User: The surface at stake on this BrnT family toxin, from Synechococcales, is largely greasy: a loop near the start of the chain, a stretch of helix beside it, and parts of nearby strands. A nanobody lies across it. Numbering runs straight along each chain as shown, not by an antibody scheme.
Target, possibly one domain of the full protein: MLPLLPFEFEWDDNKCQRTLQDRGFDFGFASQAFSDPEAFRERDTRLEHGEDRVRLYGQIQKKFVVVFYIERQGRLRIISTRRANSREIQAHRQRRTNASDA
Starting nanobody: QVQLQESGGGLVQAGGSLRLSCAASGSISSVLLMGWYRQAPGKQREFVAISGRRFTDYAGSVKGRFTISRDNAKNTVYLQMNSLEPEDTAVYYCNVVTMSGLYWGQGTQVTVSA

Here is the predicted structure of the unmutated complex.
């Protein structure tokens, strides 16, 4: 019996591996940011080749990350990820606090 | 639209076990993640466990005691909870991430008595 729930994340395996080596976490871990109900997304308008990149700021347990991705044909391709900087973390916490108080 | 139905909650003594289930229905062809969160009275909703493409992860407080699993044929995610402690008392929520957004179940109460 074939699986009924396709896995819709994709990425370059070599880049995922390099990210793990360089930053201590990989794209699999970073994909958890998509489950953050307070995740914030913005379009990256600096694209050189017409790619519709999205920048997602999300929290994974105690870590805050930025995930760069594109959406194509029902799949979500993770391009890169990094830890959020202190300004990005503060902005995320303010959004979470405001949602909780509302 | 994805509809989520949790089951399996209840009252159990410390040291006991429960198995939670969450069945997803509707337009579920693009699931990215399935997981469990919980909320105790007066506290923020917190992460418990998540299953994604070829990985799982757990909150530190439940590692070794809880196990998440999936039945893709039934579009169902499970949470096996062993060695339950009173501090595990909470409403447990199923969460599903799809290409179209986040979906939450109604929650199922788990109460662990001393």
How does the nanobody hold on, and how firmly is any of this known?

Advisor: In the nanobody, CDR1 lays Ile28, Val31, Leu32 and Leu33 over the target's Leu5, Glu8 and Phe9. CDR2 reaches the target's helix, with Phe55 on Gly28 and Asp57 hydrogen-bonded to Gln32, while Arg53 bonds to the backbone of Phe9. In CDR3, Val97 and Leu102 cover Phe34, Ser35 and Pro37, and Met99 sits by Glu71, Gly74, Arg75 and Leu76. Structures and binding effects alike are computed, judged from how a structure prediction model rated the interface; none is measured.

User: Start in CDR1. Is the Leu32Asp mutant predicted to bind less well than the current lead, which is the starting design?

Advisor: Yes, much weaker binding is predicted. Leu32 rests against the target's Glu8, Phe9 and Leu76, and the model finds no dependable placement for Asp32. Probably the negative charge is unwelcome beside Glu8 and two greasy side chains. The lead stays.

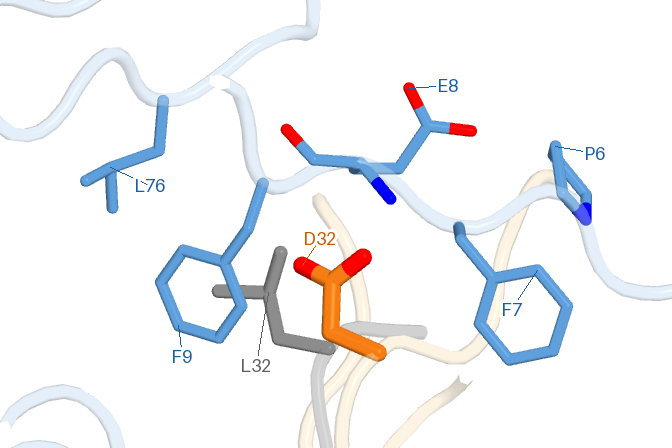
Leu32Asp laid onto the earlier pose, with the old side chain gray, the new one orange, and the target's Phe7, Glu8, Phe9 and Leu76 among the residues in blue. Dashes in these pictures mark polar contacts in a single prediction; the text goes by what most predictions agree on, which may be fewer bonds.

User: Now CDR3. Does predicted binding survive Met99Trp intact?

Advisor: No, it is predicted to weaken greatly. Met99 touches the target's Glu71, Gly74, Arg75 and Leu76; where Trp99 would go is unclear. Tryptophan is greasy too, so its much larger size is the likelier problem. The lead is unchanged.

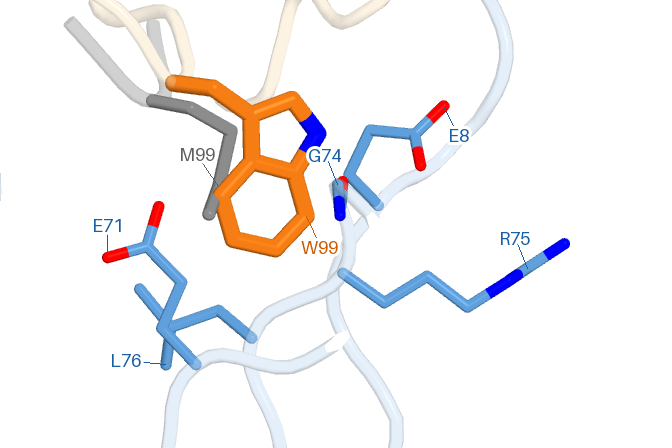
Met99Trp laid onto the earlier pose, near the target's Glu71, Gly74, Arg75 and Leu76.

User: Label the Leu33Ile mutant, back in CDR1: gain, loss or neutral?

Advisor: A predicted loss, and a plain one. Leu33 covers the target's Phe9, while Ile33 has no reliable modelled position. The two side chains match in size and greasiness, so the contacts don't explain the drop. Leu33 stays in the lead.

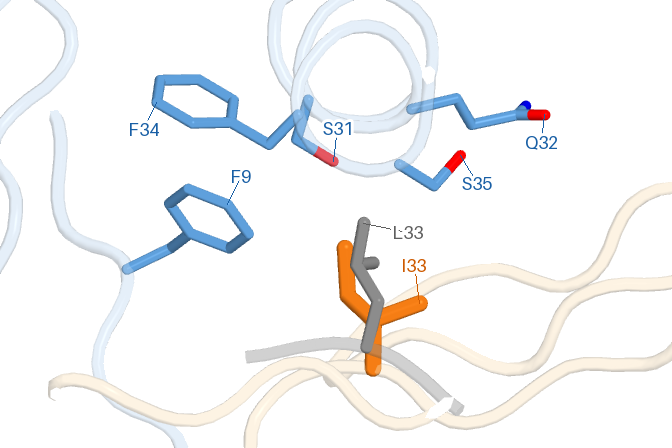
Leu33Ile laid onto the earlier pose, with the target's Phe9, Ser31, Gln32, Phe34 and Ser35.

User: If I introduce Tyr58Asn, at the end of CDR2, does predicted binding go down?

Advisor: Yes, a plain drop is predicted. Yet Tyr58 has no lasting contact with the target to lose, and the model can't settle the mutant's interface. The contacts offer no reason, so the lead simply keeps Tyr58.

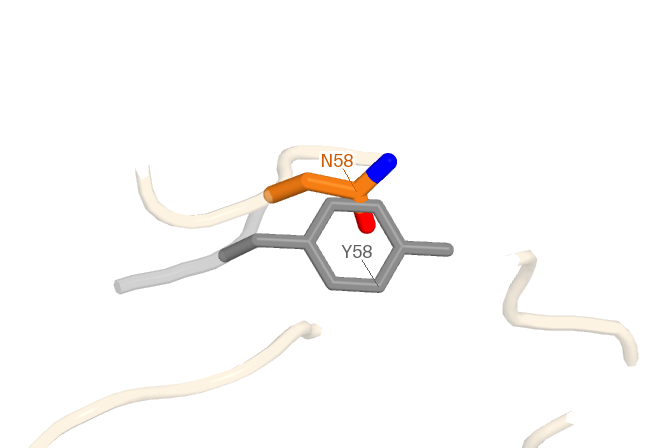
Tyr58Asn, where no target residue is close enough to be drawn.

User: Is the Leu102Thr mutant, in CDR3, predicted to bind less well than the current lead?

Advisor: Yes, far weaker binding is predicted. Leu102 lies against the target's Ser35 and Pro37. Thr102 offers less greasy surface, which may be the cost, and no trustworthy new contact appears in exchange. The lead keeps Leu102.

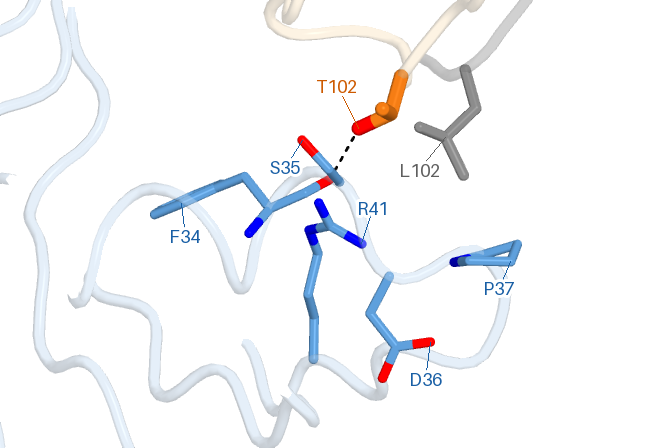
Leu102Thr, with the target's Phe34, Ser35, Asp36, Pro37 and Arg41.

User: Does predicted binding survive Arg53Lys/Asp57Tyr/Tyr58Lys/Asn95Asp intact? The first three are in CDR2, the last in CDR3.

Advisor: Yes, about intact in the prediction. Arg53 gives up its bond to the backbone of Phe9, but Lys53 settles on Glu8, where a positive charge plausibly suits. Asp57 leaves Gln32, and Tyr57 covers Phe29 instead. Asp95 hydrogen-bonds to Ser35, which Asn95 only grazed, and residue 58 stays out of contact. Elsewhere, Val31 loses Leu5. With no gain, these edits are not carried forward.

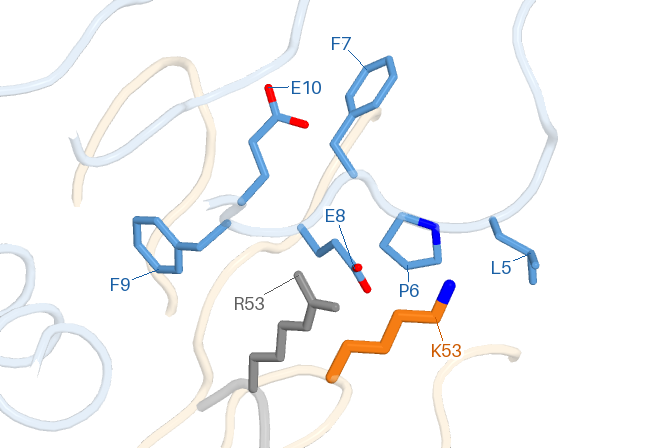
Arg53Lys, with the target's Leu5, Pro6, Phe7, Glu8 and Phe9 among the residues shown.

User: Label Val31Ile/Met99Phe/Leu102Asn, one edit in CDR1 and two in CDR3: gain, loss or neutral?

Advisor: A predicted loss, plain in size. The old side chains cover three patches: Val31 on Leu5, Met99 on the Glu71 to Leu76 area, and Leu102 on Ser35 and Pro37. None of the replacements has a dependable placement, so the contacts can't say which edit hurts. All three are dropped.

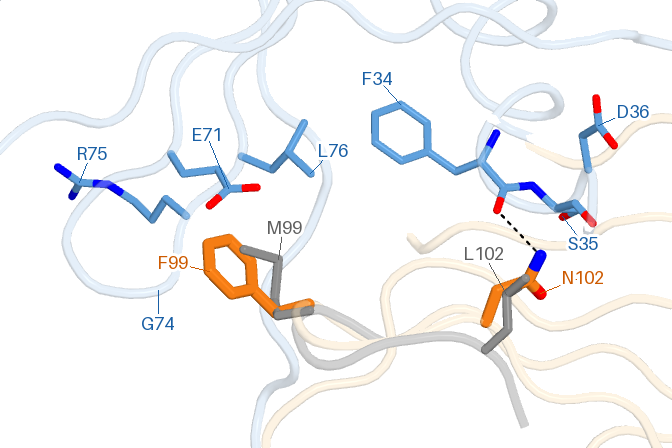
Met99Phe and Leu102Asn, with the target's Phe34, Ser35, Glu71, Gly74 and Leu76 among the residues shown.

User: If I introduce Gly52Ala/Phe55Tyr/Tyr58Ser, all in CDR2, does predicted binding go down?

Advisor: No, it is predicted to hold steady. Phe55 touches Gly28 and Gln32; Tyr55 keeps Gly28, adds Phe29, and hydrogen-bonds to that residue's backbone. Keeping an aromatic ring there probably helps. Ala52 just grazes Phe9, Ser58 touches nothing, and the framework's Tyr37 loses its bond to Ser35. The lead is not replaced.

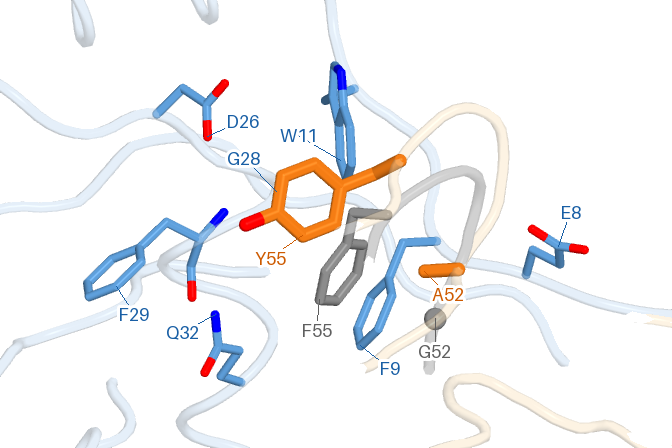
Phe55Tyr and Gly52Ala, with the target's Phe9, Gly28, Phe29 and Gln32 among the residues shown.

User: Is the Thr98Gly/Ser100Arg/Leu102Gly mutant, all CDR3, predicted to bind less well than the current lead?

Advisor: Yes, far less well in the prediction. Thr98 and Ser100 have no steady contact to lose, but Leu102 covers Ser35 and Pro37. Glycine has no side chain to do that, a likely part of the trouble, though the three edits aren't separated. The lead stands.

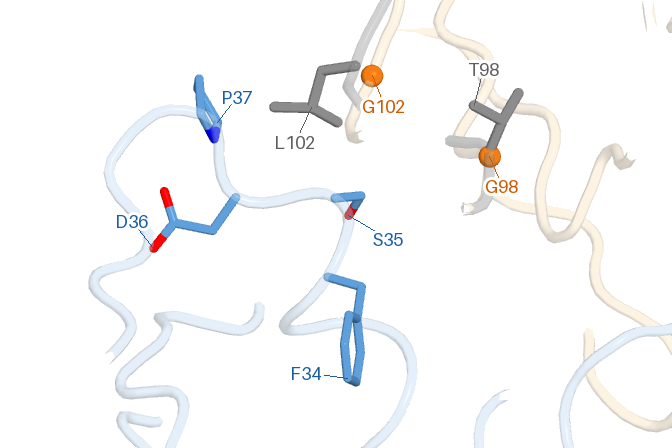
Leu102Gly and Thr98Gly laid onto the earlier pose, with the target's Phe34, Ser35, Asp36 and Pro37.

User: Does predicted binding survive Asp57Phe/Met99Ile/Leu102Asn intact? That is one edit in CDR2 and two in CDR3.

Advisor: Yes, and it is predicted to improve plainly. Phe57 trades a hydrogen bond to Gln32 for contact with Gly28. Ile99 keeps Glu71, Gly74 and Leu76 but leaves Arg75. Asn102 stays on Ser35 and hydrogen-bonds to the backbone of Phe34 and Ser35, a job its polar side chain suits and leucine's can't do. The edits came together, so none earns sole credit. All three carry forward in a new current lead.

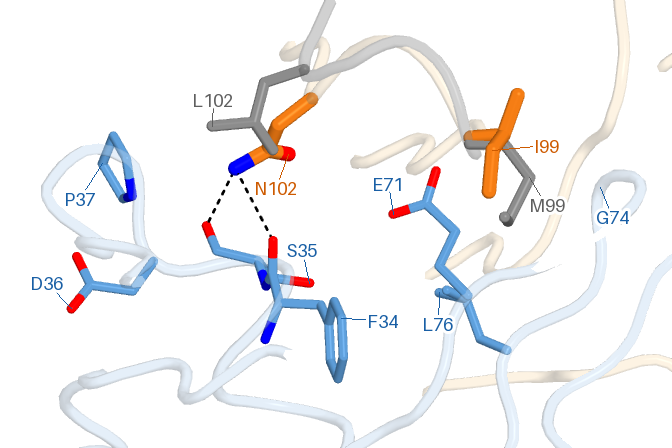
Met99Ile and Leu102Asn, with the target's Phe34, Ser35, Glu71, Gly74 and Leu76 among the residues shown.

User: Label Ser29Ala/Met34Val/Phe57Asp/Ile99Met against that lead: gain, loss or neutral? The first two are in CDR1, and the others undo earlier edits.

Advisor: A plain predicted loss. Phe57 sits on Gly28, whereas Asp57 only brushes Gln32; losing the aromatic surface may matter. Met99 keeps Glu71 and Leu76 but not Gly74. Ala29 skims Leu5, and Val34 touches nothing. The shares can't be divided, and the lead keeps Phe57 and Ile99.

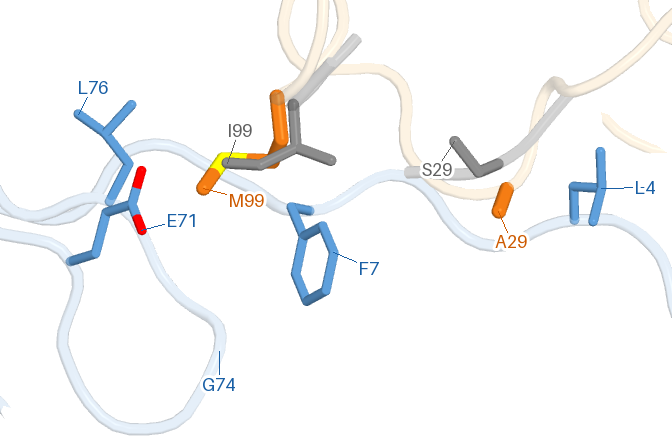
Ile99Met and Ser29Ala, with the target's Leu4, Phe7, Glu71, Gly74 and Leu76.

User: If I introduce Ser30Leu/Gly52Phe/Phe57Leu/Ile99Arg, from CDR1 through CDR3, does predicted binding go down?

Advisor: Yes, steeply in the prediction. Ser30 touches Phe7, Phe57 touches Gly28, and Ile99 touches Glu71, Gly74 and Leu76; none of the new side chains can be placed with confidence. Putting a charge where Ile99 meets Leu76 is a plausible fault, but not a proven one among four edits. The lead remains.

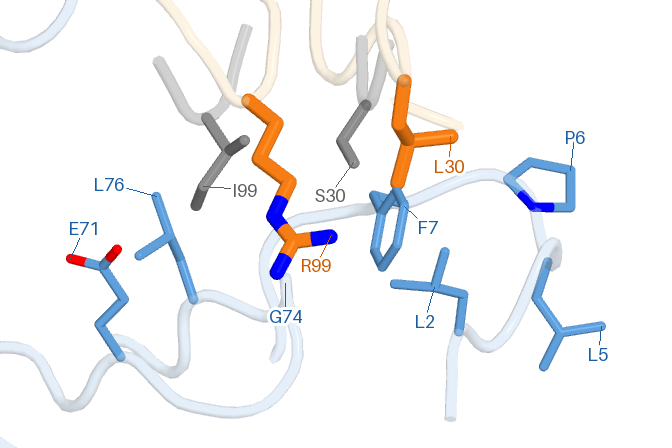
Ile99Arg and Ser30Leu laid onto the earlier pose, with the target's Leu5, Phe7, Glu71, Gly74 and Leu76 among the residues shown.

User: Is the Met34Ala/Phe57Asp/Ile99Met/Asn102Gly mutant predicted to bind less well than the current lead?

Advisor: Yes, much less well in the prediction. Gly102 has no side chain to replace Asn102's hydrogen bonds to the backbone of Phe34 and Ser35, a likely contributor. Phe57 and Ile99 also give up their places, while Met34 had no steady contact. No new pose is reliable, and the lead is kept.

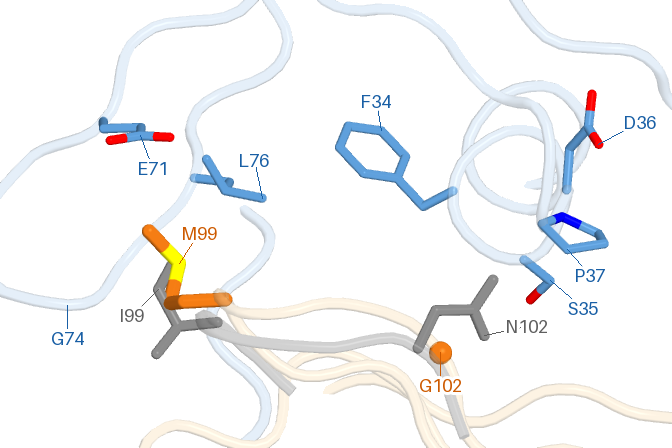
Ile99Met and Asn102Gly, with the target's Phe34, Ser35, Glu71, Gly74 and Leu76 among the residues shown.

User: Does predicted binding survive Ile50Pro, at the start of CDR2, intact?

Advisor: Yes, and it is predicted to improve greatly. Both Ile50 and Pro50 touch Gln32, so that contact doesn't explain the gain. The change shows nearby in the framework: Glu46 now meets Gln61, and Phe47 meets Phe29 and Ile60, though Tyr37 eases off Ser35. This was a single edit, so the predicted gain belongs to it. Pro50 joins the current lead.

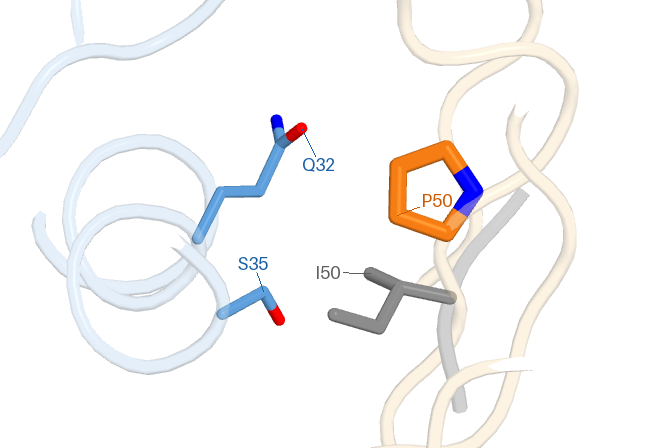
Ile50Pro, with the target's Gln32 and Ser35.

User: Label Ile28Phe/Arg53His/Asn95Tyr, one edit in each CDR: gain, loss or neutral?

Advisor: A large predicted loss. The new side chains do make contacts: Phe28 on Leu2, His53 on Glu8 and the backbone of Leu5, Tyr95 on Ser35. But the whole pose shifts, and Glu46 and Phe47 lose their contacts with Gln61, Phe29 and Ile60. Arg53 had a salt bridge with Glu8, and histidine's weaker charge may be part of the cost. The lead is untouched.

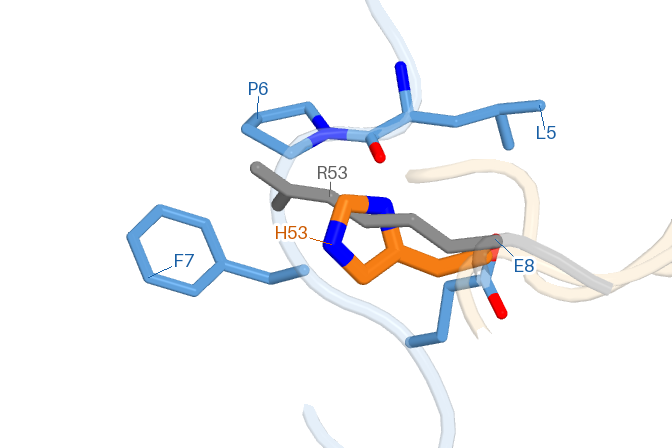
Arg53His, with the target's Leu5, Pro6, Phe7 and Glu8.

User: If I introduce Ser29Asn/Ser30Asn/Val31Ile/Met34Trp, all in CDR1, does predicted binding go down?

Advisor: No, it is predicted to go up plainly. Val31 only skimmed Phe7, while the slightly larger Ile31 rests on Leu5, perhaps thanks to that size. Asn30 keeps serine's contact with Phe7, and Asn29 and Trp34 make only glancing ones. Beyond the loop, Arg53 gains Leu4, and the framework's Arg70 gains Leu5 and a hydrogen bond to the backbone of Pro3. Credit can't be split, so all four edits enter the new current lead.

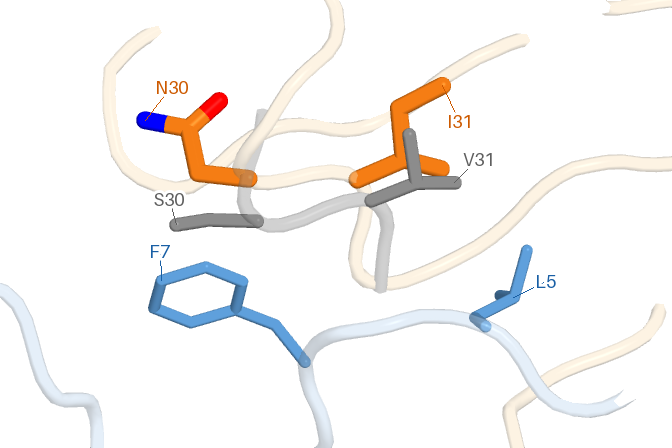
Val31Ile and Ser30Asn, with the target's Leu5 and Phe7.

User: Is the Arg53Ile mutant predicted to bind less well than the current lead?

Advisor: Yes, plainly weaker binding is predicted. Arg53 touches Leu4, Phe7 and Glu8 and hydrogen-bonds to the backbone of Leu5. Ile53 keeps only Phe7 and Glu8, and has no charge to offer the glutamate, the probable weakness. Arg54 picks up Trp11 and the backbone of Phe9, but Ile31 loses Leu5, and Arg70 loses Leu2 and its bond to the backbone of Pro3. Arg53 stays.

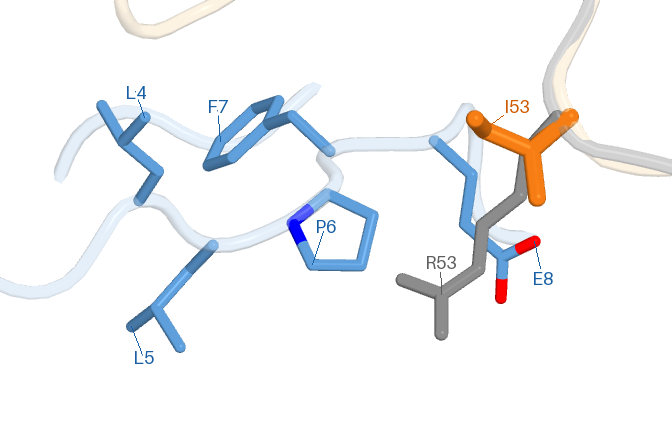
Arg53Ile, with the target's Leu4, Leu5, Pro6, Phe7 and Glu8.

User: Does predicted binding survive Pro50Val intact?

Advisor: No, it is predicted to weaken greatly. Val50 still touches Gln32, so the local contact again doesn't account for the result. Farther off, Glu46 loses Gln61, Ile31 loses Leu5 and Arg53 loses Leu4, while Phe55 gains Trp11 and Asn102 gains the backbone of Asp36. The lead keeps Pro50.

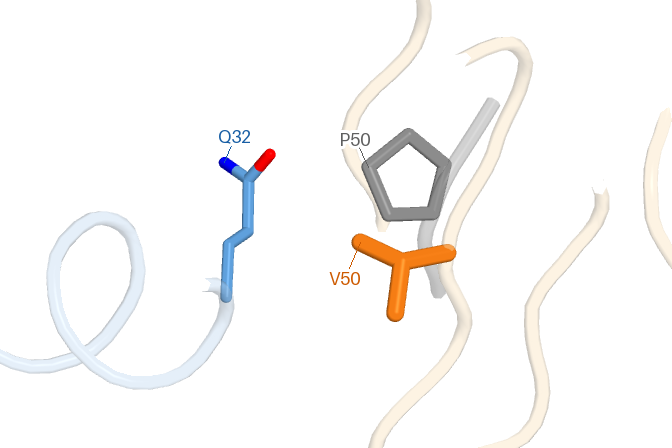
Pro50Val, with the target's Gln32.

User: Which design stands as the overall best, then?

Advisor: The one carrying Ser29Asn/Ser30Asn/Val31Ile/Met34Trp, Ile50Pro, Asp57Phe, Met99Ile and Leu102Asn. It is predicted to bind far better than the starting design, with a confidently modelled interface.
Final nanobody: QVQLQESGGGLVQAGGSLRLSCAASGSINNILLWGWYRQAPGKQREFVAPSGRRFTFYAGSVKGRFTISRDNAKNTVYLQMNSLEPEDTAVYYCNVVTISGNYWGQGTQVTVSA

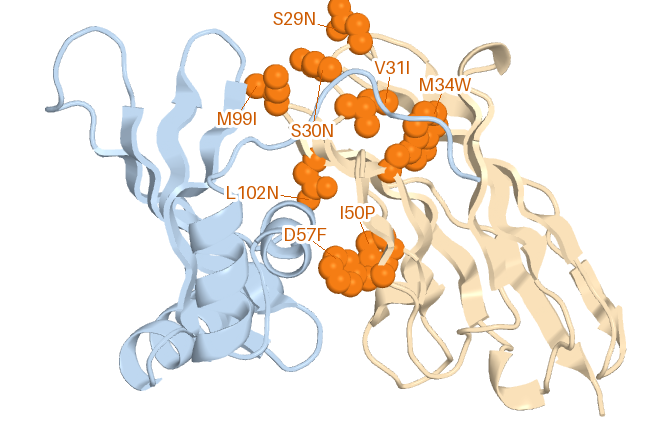
The whole final complex, with the target pale blue, the nanobody pale orange, and the side chains that differ from the start as orange spheres.

User: So what does this target want from a binder?

Advisor: The predictions favor greasy cover for the loop from Leu2 to Phe9, with a positive charge beside Glu8. On the nanobody, Leu32 and Leu33 do much of the covering: an acid at 32 is predicted to be very costly, and even isoleucine at 33 is disfavored. Arginine suits 53, where losing the charge to isoleucine is predicted to hurt; lysine looks tolerable, though only tested among other edits.

Proline at 50 has the clearest support, since putting it in and replacing it with valine were each modelled alone, with large and opposite effects. The contacts with Gln32 don't say why.

Near Gly28 and Phe29, an aromatic side chain at 55 and 57 looks suitable, though the evidence at both comes from combined edits. At 99, by Glu71, Gly74 and Leu76, a mid-sized greasy residue is favored: tryptophan alone is predicted to be very harmful, and isoleucine did better than methionine only in mixed company. At 102, asparagine can bond to the backbone of Phe34 and Ser35, but it appears in both a weaker and a stronger predicted combination, so its neighbors may matter. Threonine there is disfavored, and glycine is best avoided too, though it was only tried alongside other edits. Finally, Tyr58 is a caution: it touches nothing, yet asparagine alone there is predicted to weaken binding, while lysine and serine passed within neutral combinations. Missing contacts don't make a position free to change.